Substitutions in a nanobody against an ECF sigma factor

The starting design is a nanobody that sits with its CDR2 and CDR3 loops against the strands and neighbouring loops of an ECF-subfamily RNA polymerase sigma-70 factor from Streptomycetaceae. All structures and binding effects here come from computer prediction, not from measurement.

Target sequence: METSTTGDRIPAEAVQILEALLNSDEPVHRALLAQIPHLRVTGRCTCSCASIDFGLDRSLVPAAAPSGNPVAEATVVDADGEPVGGVLVFAYDGYLSNLEVYAWGDDQISHLPSPDRLH

Starting nanobody: QVQLQESGGGLVQPGGSLRLSCAASGFTFSGYAMGWFRQAPGKEREFVAASAFNSGLPNYADSVKGRFTISTDNAKNTVYLQMNSLNSGDTAVYYCAAQPFSSSVLRLVSGYAYWGQGTQVTVSS

Structure prediction before any mutation:
């Protein structure tokens, strides 16, 4: 069951990150924000990092206007407010494509950060 | 083919400044994290600075924070390292490096696929 036409739902944590970073008055961000309910997971990092690849049925929602990548970004901080990594949101052909999570430390960030850690 | 070429190294007195440049060809930065690393004789190559793809949020080694600044000029496909308040501990060969979109760690040498040949910086009184 749990398959193809709906795919795996994107994690609630990914939705929260995308909503936090794309919630602006920019027309590109508003168009991308509307795509979030249609996103499904199409891939994950084969390493232990938290990055996610997205897919969606492009007939269900319009493309955003062309924009450069990343379309949004933030620093991931630790409890002391020190940068420990970052998140980048990418779009291709006007559609959300992936959420990349990278680390400045020696170990990968293996879980999606909560939005209150994004600066 | 992807190529990185550093320039701007040289001999400088303590307290002086240098600006390193790294020109990229065969790709645009819009798919890469860019880093600066350095290696003194007899030591391992160490992280200096990096900027995730086109990010305005770079990161630095503790030993250079406040003195070095990484920046990019995407129109010229060039990354820079401004080095101020240089001291003898900064003497090294400086390397520009690139890795494609990677969700890995950006401070590790092993994450970078492409490297320049290096430019020598010597801080001597």
């Amino acid at each position: 069951m749990e398959t193809s036409t709906t795919g795996d739902r994107i994690p609630a944590e990914a939705v929260q990150i995308l909503e936090a970073l794309l919630n602006s008055d920019e027309p590109v961000h508003r168009a991308l924000l509307a795509q979030i309910p249609h996103l499904r997971v199409t891939g994950r990092c084969t390493c232990s990092c938290a990055s996610i690849d997205f897919g969606l049925d492009r007939s269900l929602v319009p493309a955003a206007a062309p924009s450069g990548n990343p379309v949004a970004e933030a620093t991931v901080v630790d409890a002391d407010g020190e940068p420990v990594g970052g998140v980048l949101v990418f779009a291709y052909d006007g559609y959300l494509s992936n959420l990349e999570v990278y680390a400045w430390g020696d170990d990968q960030i293996s879980h999606l950060p909560s939005p209150d850690r994004l600066h | 083919q992807v190529q990185l070429q550093e320039s701007g190294g040289g001999l400088v007195q303590p307290g002086g400044s240098l600006r390193l440049s790294c020109a990229a060809s065969g790709f645009t930065f819009s798919g890469y994290a860019m880093g600066w690393f350095r290696q003194a004789p007899g030591k391992e190559r160490e992280f200096v600075a990096a900027s995730a793809f086109n990010s305005g949020l770079p990161n630095y080694a503790d030993s250079v924070k406040g003195r070095f600044t990484i920046s990019t000029d995407n129109a010229k496909n060039t990354v820079y390292l401004q080095m101020n308040s240089l001291n003898s501990g900064d003497t090294a060969v400086y390397y520009c490096a690139a890795q494609p979109f990677s969700s890995s760690v950006l401070r590790l040498v092993s994450g970078y696929a492409y490297w320049g040949q290096g430019t020598q910086v010597t801080v001597s009184s």

Numbering is sequential along each chain and follows no antibody scheme. In CDR2, Ser55 and the Gly56 backbone hydrogen-bond to target Glu73, while Ala50 and Asn59 rest against target Trp104. In CDR3, Phe101 meets target Phe90, and Leu106 lies against target Tyr102 and Trp104. This is the initial working design, and every substitution is made in the nanobody.

The first design has histidine in place of Ser55 and tyrosine in place of Val105, and the modelled interaction gets weaker. Ser55 bonds to target Glu73, and Val105 touches target Asp106 and Asp107. Both replacements are bulkier and may crowd these sites, but the variant cannot be placed reliably.

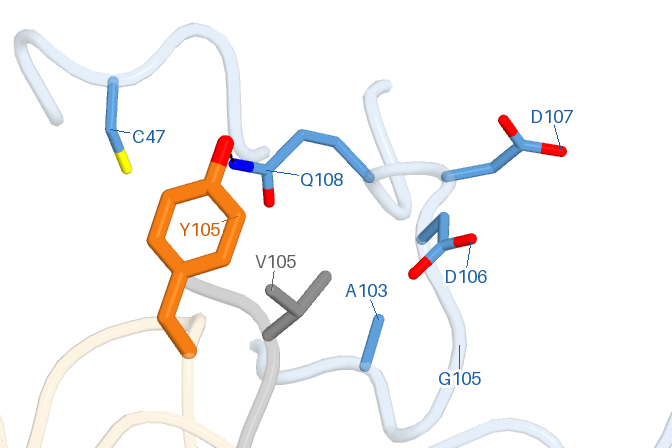
Tyrosine in place of Val105 near target Asp106 and Asp107, with the old side chain gray, the new one orange and target residues blue. These views use one predicted model apiece and draw its polar contacts as dashes; the text follows the consensus of the predictions, so the two can differ.

Threonine in place of Ser55, with glycine in place of Ser103, weakens the modelled interaction. Threonine keeps a hydroxyl for target Glu73 but adds a branch, while glycine removes the side chain touching target Cys49. The pose is uncertain, and either could be responsible.

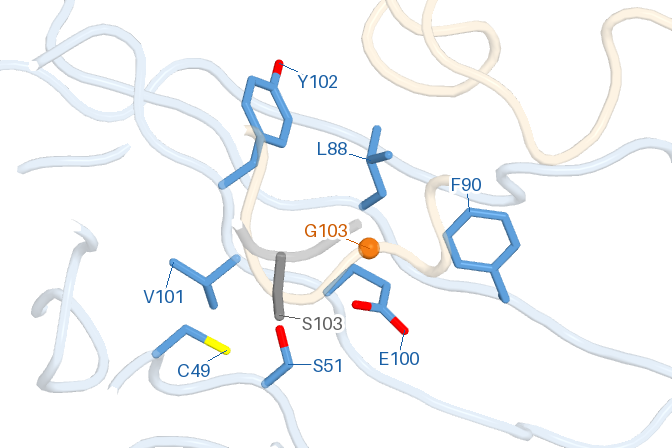
Glycine in place of Ser103, laid onto the earlier pose near target Cys49 and Ser51.

With phenylalanine in place of Asn59 and threonine in place of Ser103, the modelled interaction is weaker. The old residues touch target Trp104 and Cys49, respectively. Larger groups may not fit there, though no dependable pose shows this.

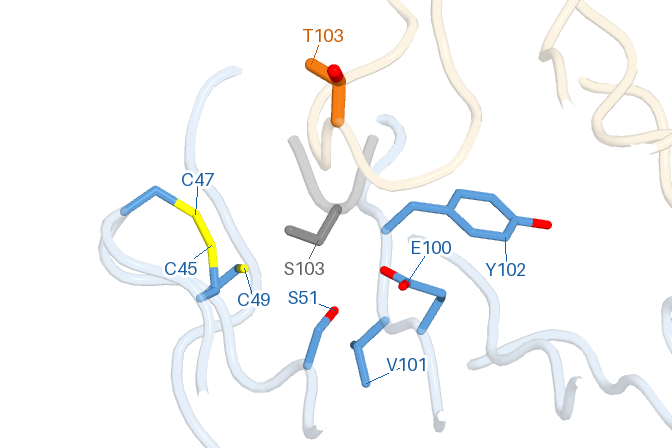
Threonine in place of Ser103, laid onto the earlier pose near target Cys47 and Cys49.

Another design puts valine in place of Ala50 and tyrosine in place of Phe101, and the modelled interaction weakens. Valine adds bulk beside target Trp104, and tyrosine adds a polar hydroxyl to the ring meeting target Phe90. The new contacts remain unresolved.

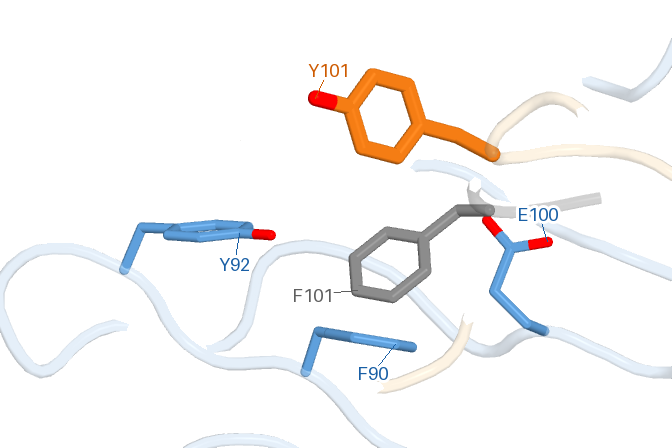
Tyrosine in place of Phe101 near target Phe90, Tyr92 and Glu100.

Threonine in place of Asn59 and proline in place of Val105 give a weaker modelled interaction. They alter the contacts with target Trp104 and with target Asp106 and Asp107, respectively. With the placement in doubt, neither can be singled out.

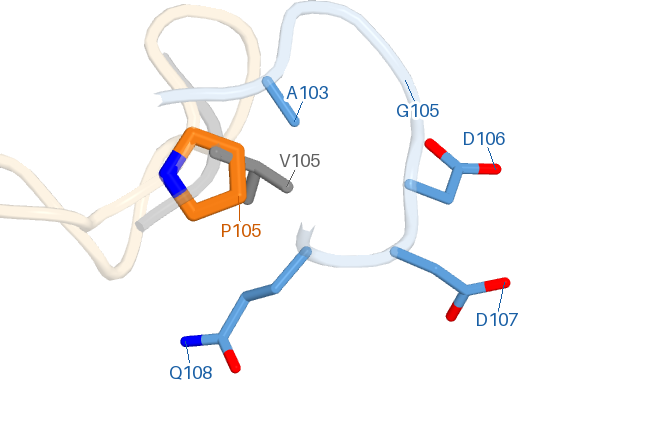
Proline in place of Val105, laid onto the earlier pose beside target Ala103 and Gly105 through Gln108.

When proline is in place of Ala50 and methionine in place of Phe101, the modelled interaction gets weaker. Proline constrains the backbone near target Trp104, and methionine gives up the aromatic contact with target Phe90. Either could be costly, but the pose is too uncertain to say.

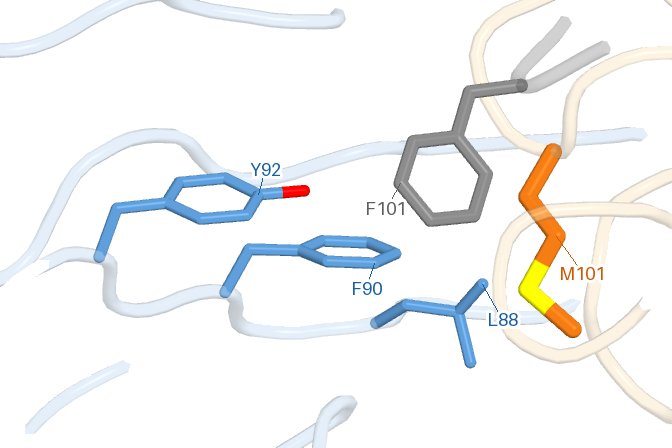
Methionine in place of Phe101, laid onto the earlier pose near target Leu88, Phe90 and Tyr92.

Aspartate in place of Ser30, in CDR1, together with proline in place of Val105 makes the modelled interaction stronger. Ser30 has no steady contact, whereas Asp30 just grazes target Tyr92. Pro105 nestles against target Ala103, Gly105, Asp106 and Gln108. The nanobody also gains hydrogen bonds from Ser102 to target Glu100 and between the backbones of Arg107 and target Trp104. Proline may steady CDR3, but it also appears in the weaker Thr59 design, so the credit belongs to the pair. Both substitutions enter the working design.

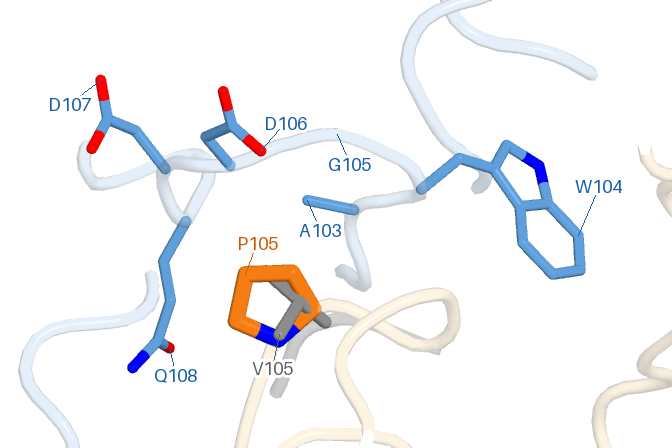
Proline in place of Val105 beside the target stretch from Ala103 to Gln108.

Proline in place of Ala52, alone, makes the modelled interaction much weaker. Ala52 rests against target Tyr102. The rigid ring may disturb CDR2 in this setting, although the variant has no trustworthy pose.

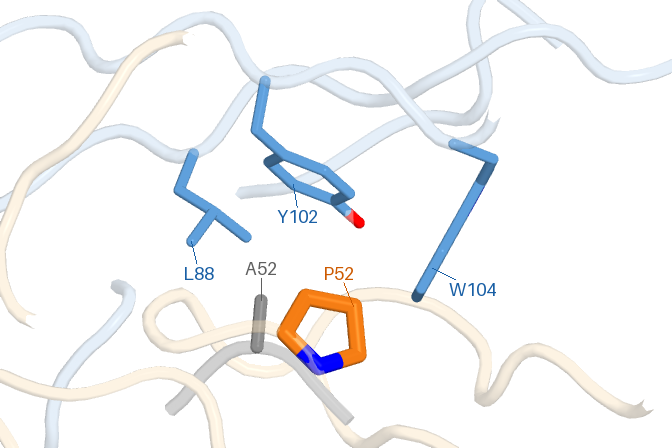
Proline in place of Ala52, laid onto the earlier pose near target Leu88, Tyr102 and Trp104.

With methionine in place of Pro58 and aspartate in place of Ser103, the modelled interaction weakens sharply. Pro58 only brushes target Trp104, and Ser103 now only brushes target Cys47 and Gln108. Such light contacts explain little, and the new placement is unclear. Losing proline may loosen CDR2, or a negative charge may be unwelcome near this acidic surface.

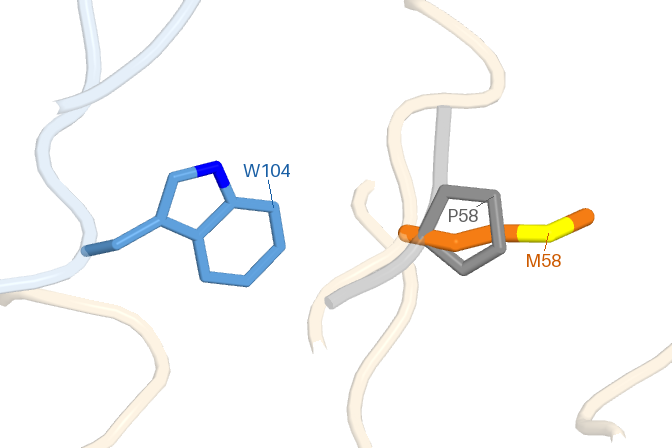
Methionine in place of Pro58, laid onto the earlier pose near target Trp104.

Asparagine in place of Phe53 and methionine in place of Leu106 leave the modelled interaction far weaker. Phe53 covers target Asn69 and Phe90, while Leu106 meets target Tyr102 and Trp104 and bonds to the Ala103 backbone. A small polar group and a flexible chain probably fill these spaces less well, though the pose is unreliable.

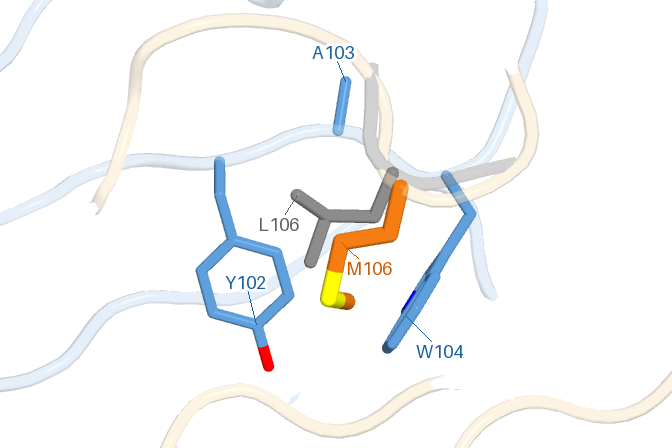
Methionine in place of Leu106, laid onto the earlier pose near target Tyr102, Ala103 and Trp104.

The modelled interaction gets stronger with arginine in place of Gly56. Both residues make the same backbone hydrogen bond to target Glu73, so the contacts do not explain the gain. A positive charge may suit the acidic surroundings. Arg56 joins the working design.

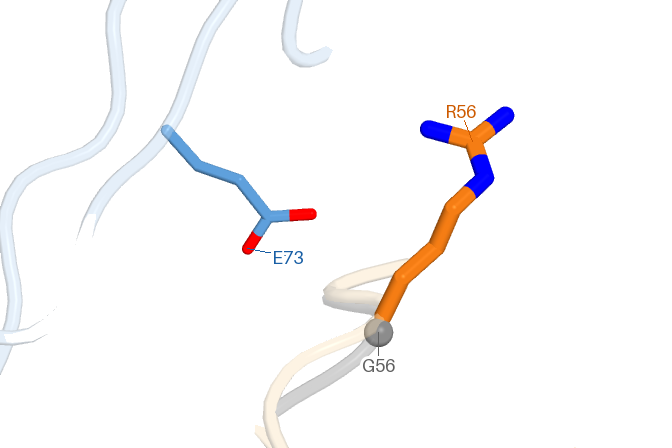
Arginine in place of Gly56 beside target Glu73.

A design with lysine in place of Ser55 and tyrosine in place of Asn59 has a much weaker modelled interaction. Lysine could complement target Glu73, but may be too long to replace serine's hydrogen bond. Tyrosine adds bulk beside target Trp104. Without a reliable pose, both explanations are tentative.

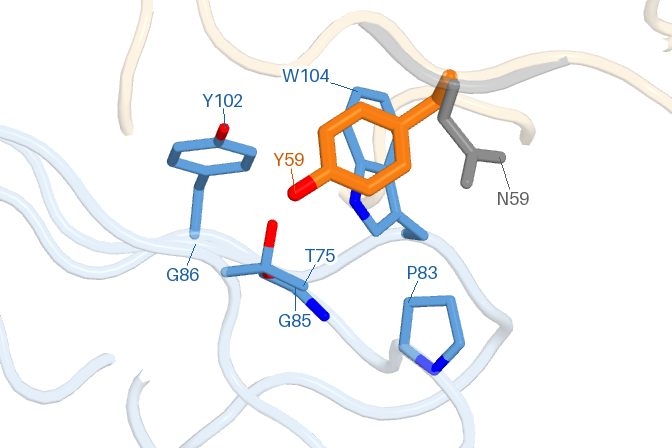
Tyrosine in place of Asn59, laid onto the earlier pose near target Thr75 and Trp104.

Proline in place of Ala52, combined with arginine in place of Ser102, makes the modelled interaction much stronger. Ser102 by now only skims target Cys47 and Gln108. Arg102 lies along target Cys45, Cys49 and Ser51 and forms salt bridges with Asp53 and Glu100. Pro52 extends alanine's contact with target Tyr102 to Leu88 and Trp104. Since proline alone fares badly in an earlier background, the salt bridges are the likelier cause, but arginine is not tested separately. The working design takes both.

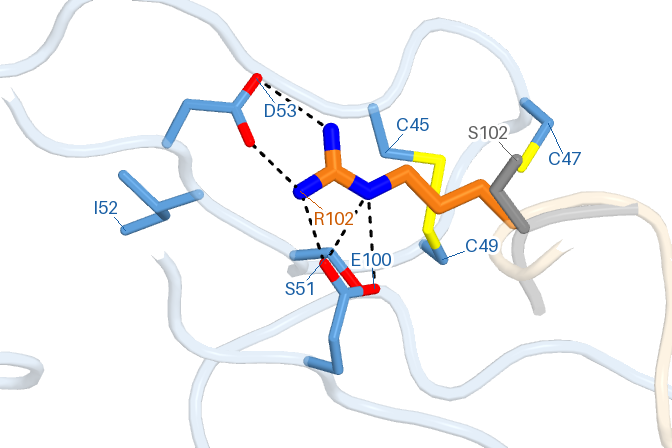
Arginine in place of Ser102 among target Cys45, Cys49, Ser51, Asp53 and Glu100.

With glycine back in place of Arg56 and tyrosine in place of Asn59, the modelled interaction becomes far weaker. The backbone bond to target Glu73 and the contact with target Trp104 both survive, but other contacts shift. Asp30 loses the hydrogen bond it now makes to target Tyr92, and Pro52 leaves target Leu88. Phe53 trades target Asn69 for Leu88 and Tyr102, and Ser103 gains a backbone bond to target Gln108. The lost charge, the larger ring or both may be responsible.

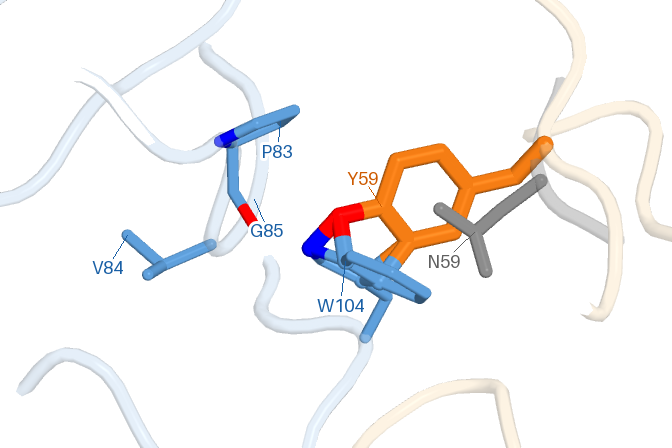
Tyrosine in place of Asn59 near target Pro83, Val84, Gly85 and Trp104.

Lysine in place of Arg56 leaves the modelled interaction about the same. The backbone bond to target Glu73 persists, and the result fits a preference for positive charge over any particular shape. The working design keeps arginine.

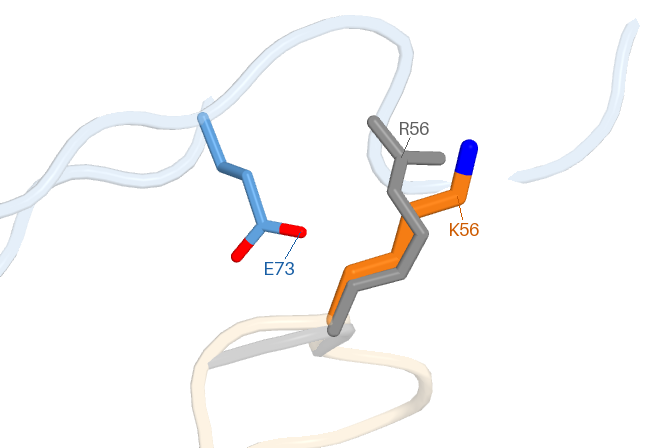
Lysine in place of Arg56 beside target Glu73.

Arginine in place of Ser103, with phenylalanine in place of Leu106, weakens the modelled interaction. Position 103 merely swaps a faint contact with target Gln108 for one with Cys47. Phe106 retains leucine's contacts and adds a backbone bond to target Trp104, and Ser104 gains contact and a hydrogen bond with target Ala103. However, Pro105 loses target Ala103 and Asp107, and Asp30 loses its bond to target Tyr92. The larger side chains may shift the fit enough to outweigh the gains.

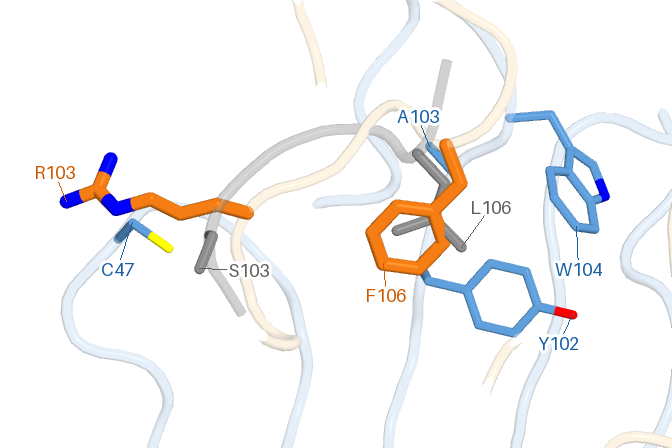
Phenylalanine in place of Leu106 and arginine in place of Ser103 near target Cys47, Tyr102, Ala103 and Trp104.

The best design overall carries Asp30, Pro52, Arg56, Arg102 and Pro105. Its modelled interaction is much stronger than the starting design's, and its interface is confidently predicted.

Final nanobody: QVQLQESGGGLVQPGGSLRLSCAASGFTFDGYAMGWFRQAPGKEREFVAASPFNSRLPNYADSVKGRFTISTDNAKNTVYLQMNSLNSGDTAVYYCAAQPFRSSPLRLVSGYAYWGQGTQVTVSS

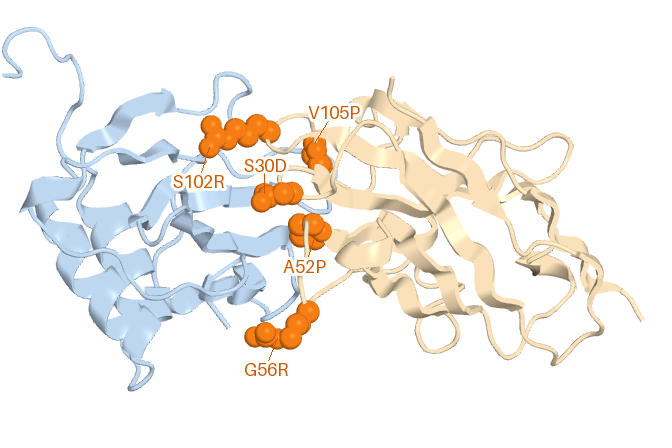
The final complex, with the target pale blue, the nanobody pale orange and side chains that differ from the start as orange spheres.

The predictions favor a binder that covers target Leu88, Phe90, Tyr102 and Trp104 with hydrophobic side chains, here Phe53, Phe101 and Leu106, and pairs its CDR3 backbone with target Ala103 and Trp104. They favor arginine at binder position 102, reaching target Asp53 and Glu100, and arginine or lysine at 56, beside a small hydrogen-bonding Ser55 facing target Glu73. Pro52 is favored only alongside Arg102, and Pro105 alongside Asp30, which bonds to target Tyr92. They disfavor designs that enlarge binder positions 50 or 55, put an aromatic ring at 59, or replace Phe53, Pro58, Phe101, Ser103 or Leu106, although these warnings all rest on paired substitutions.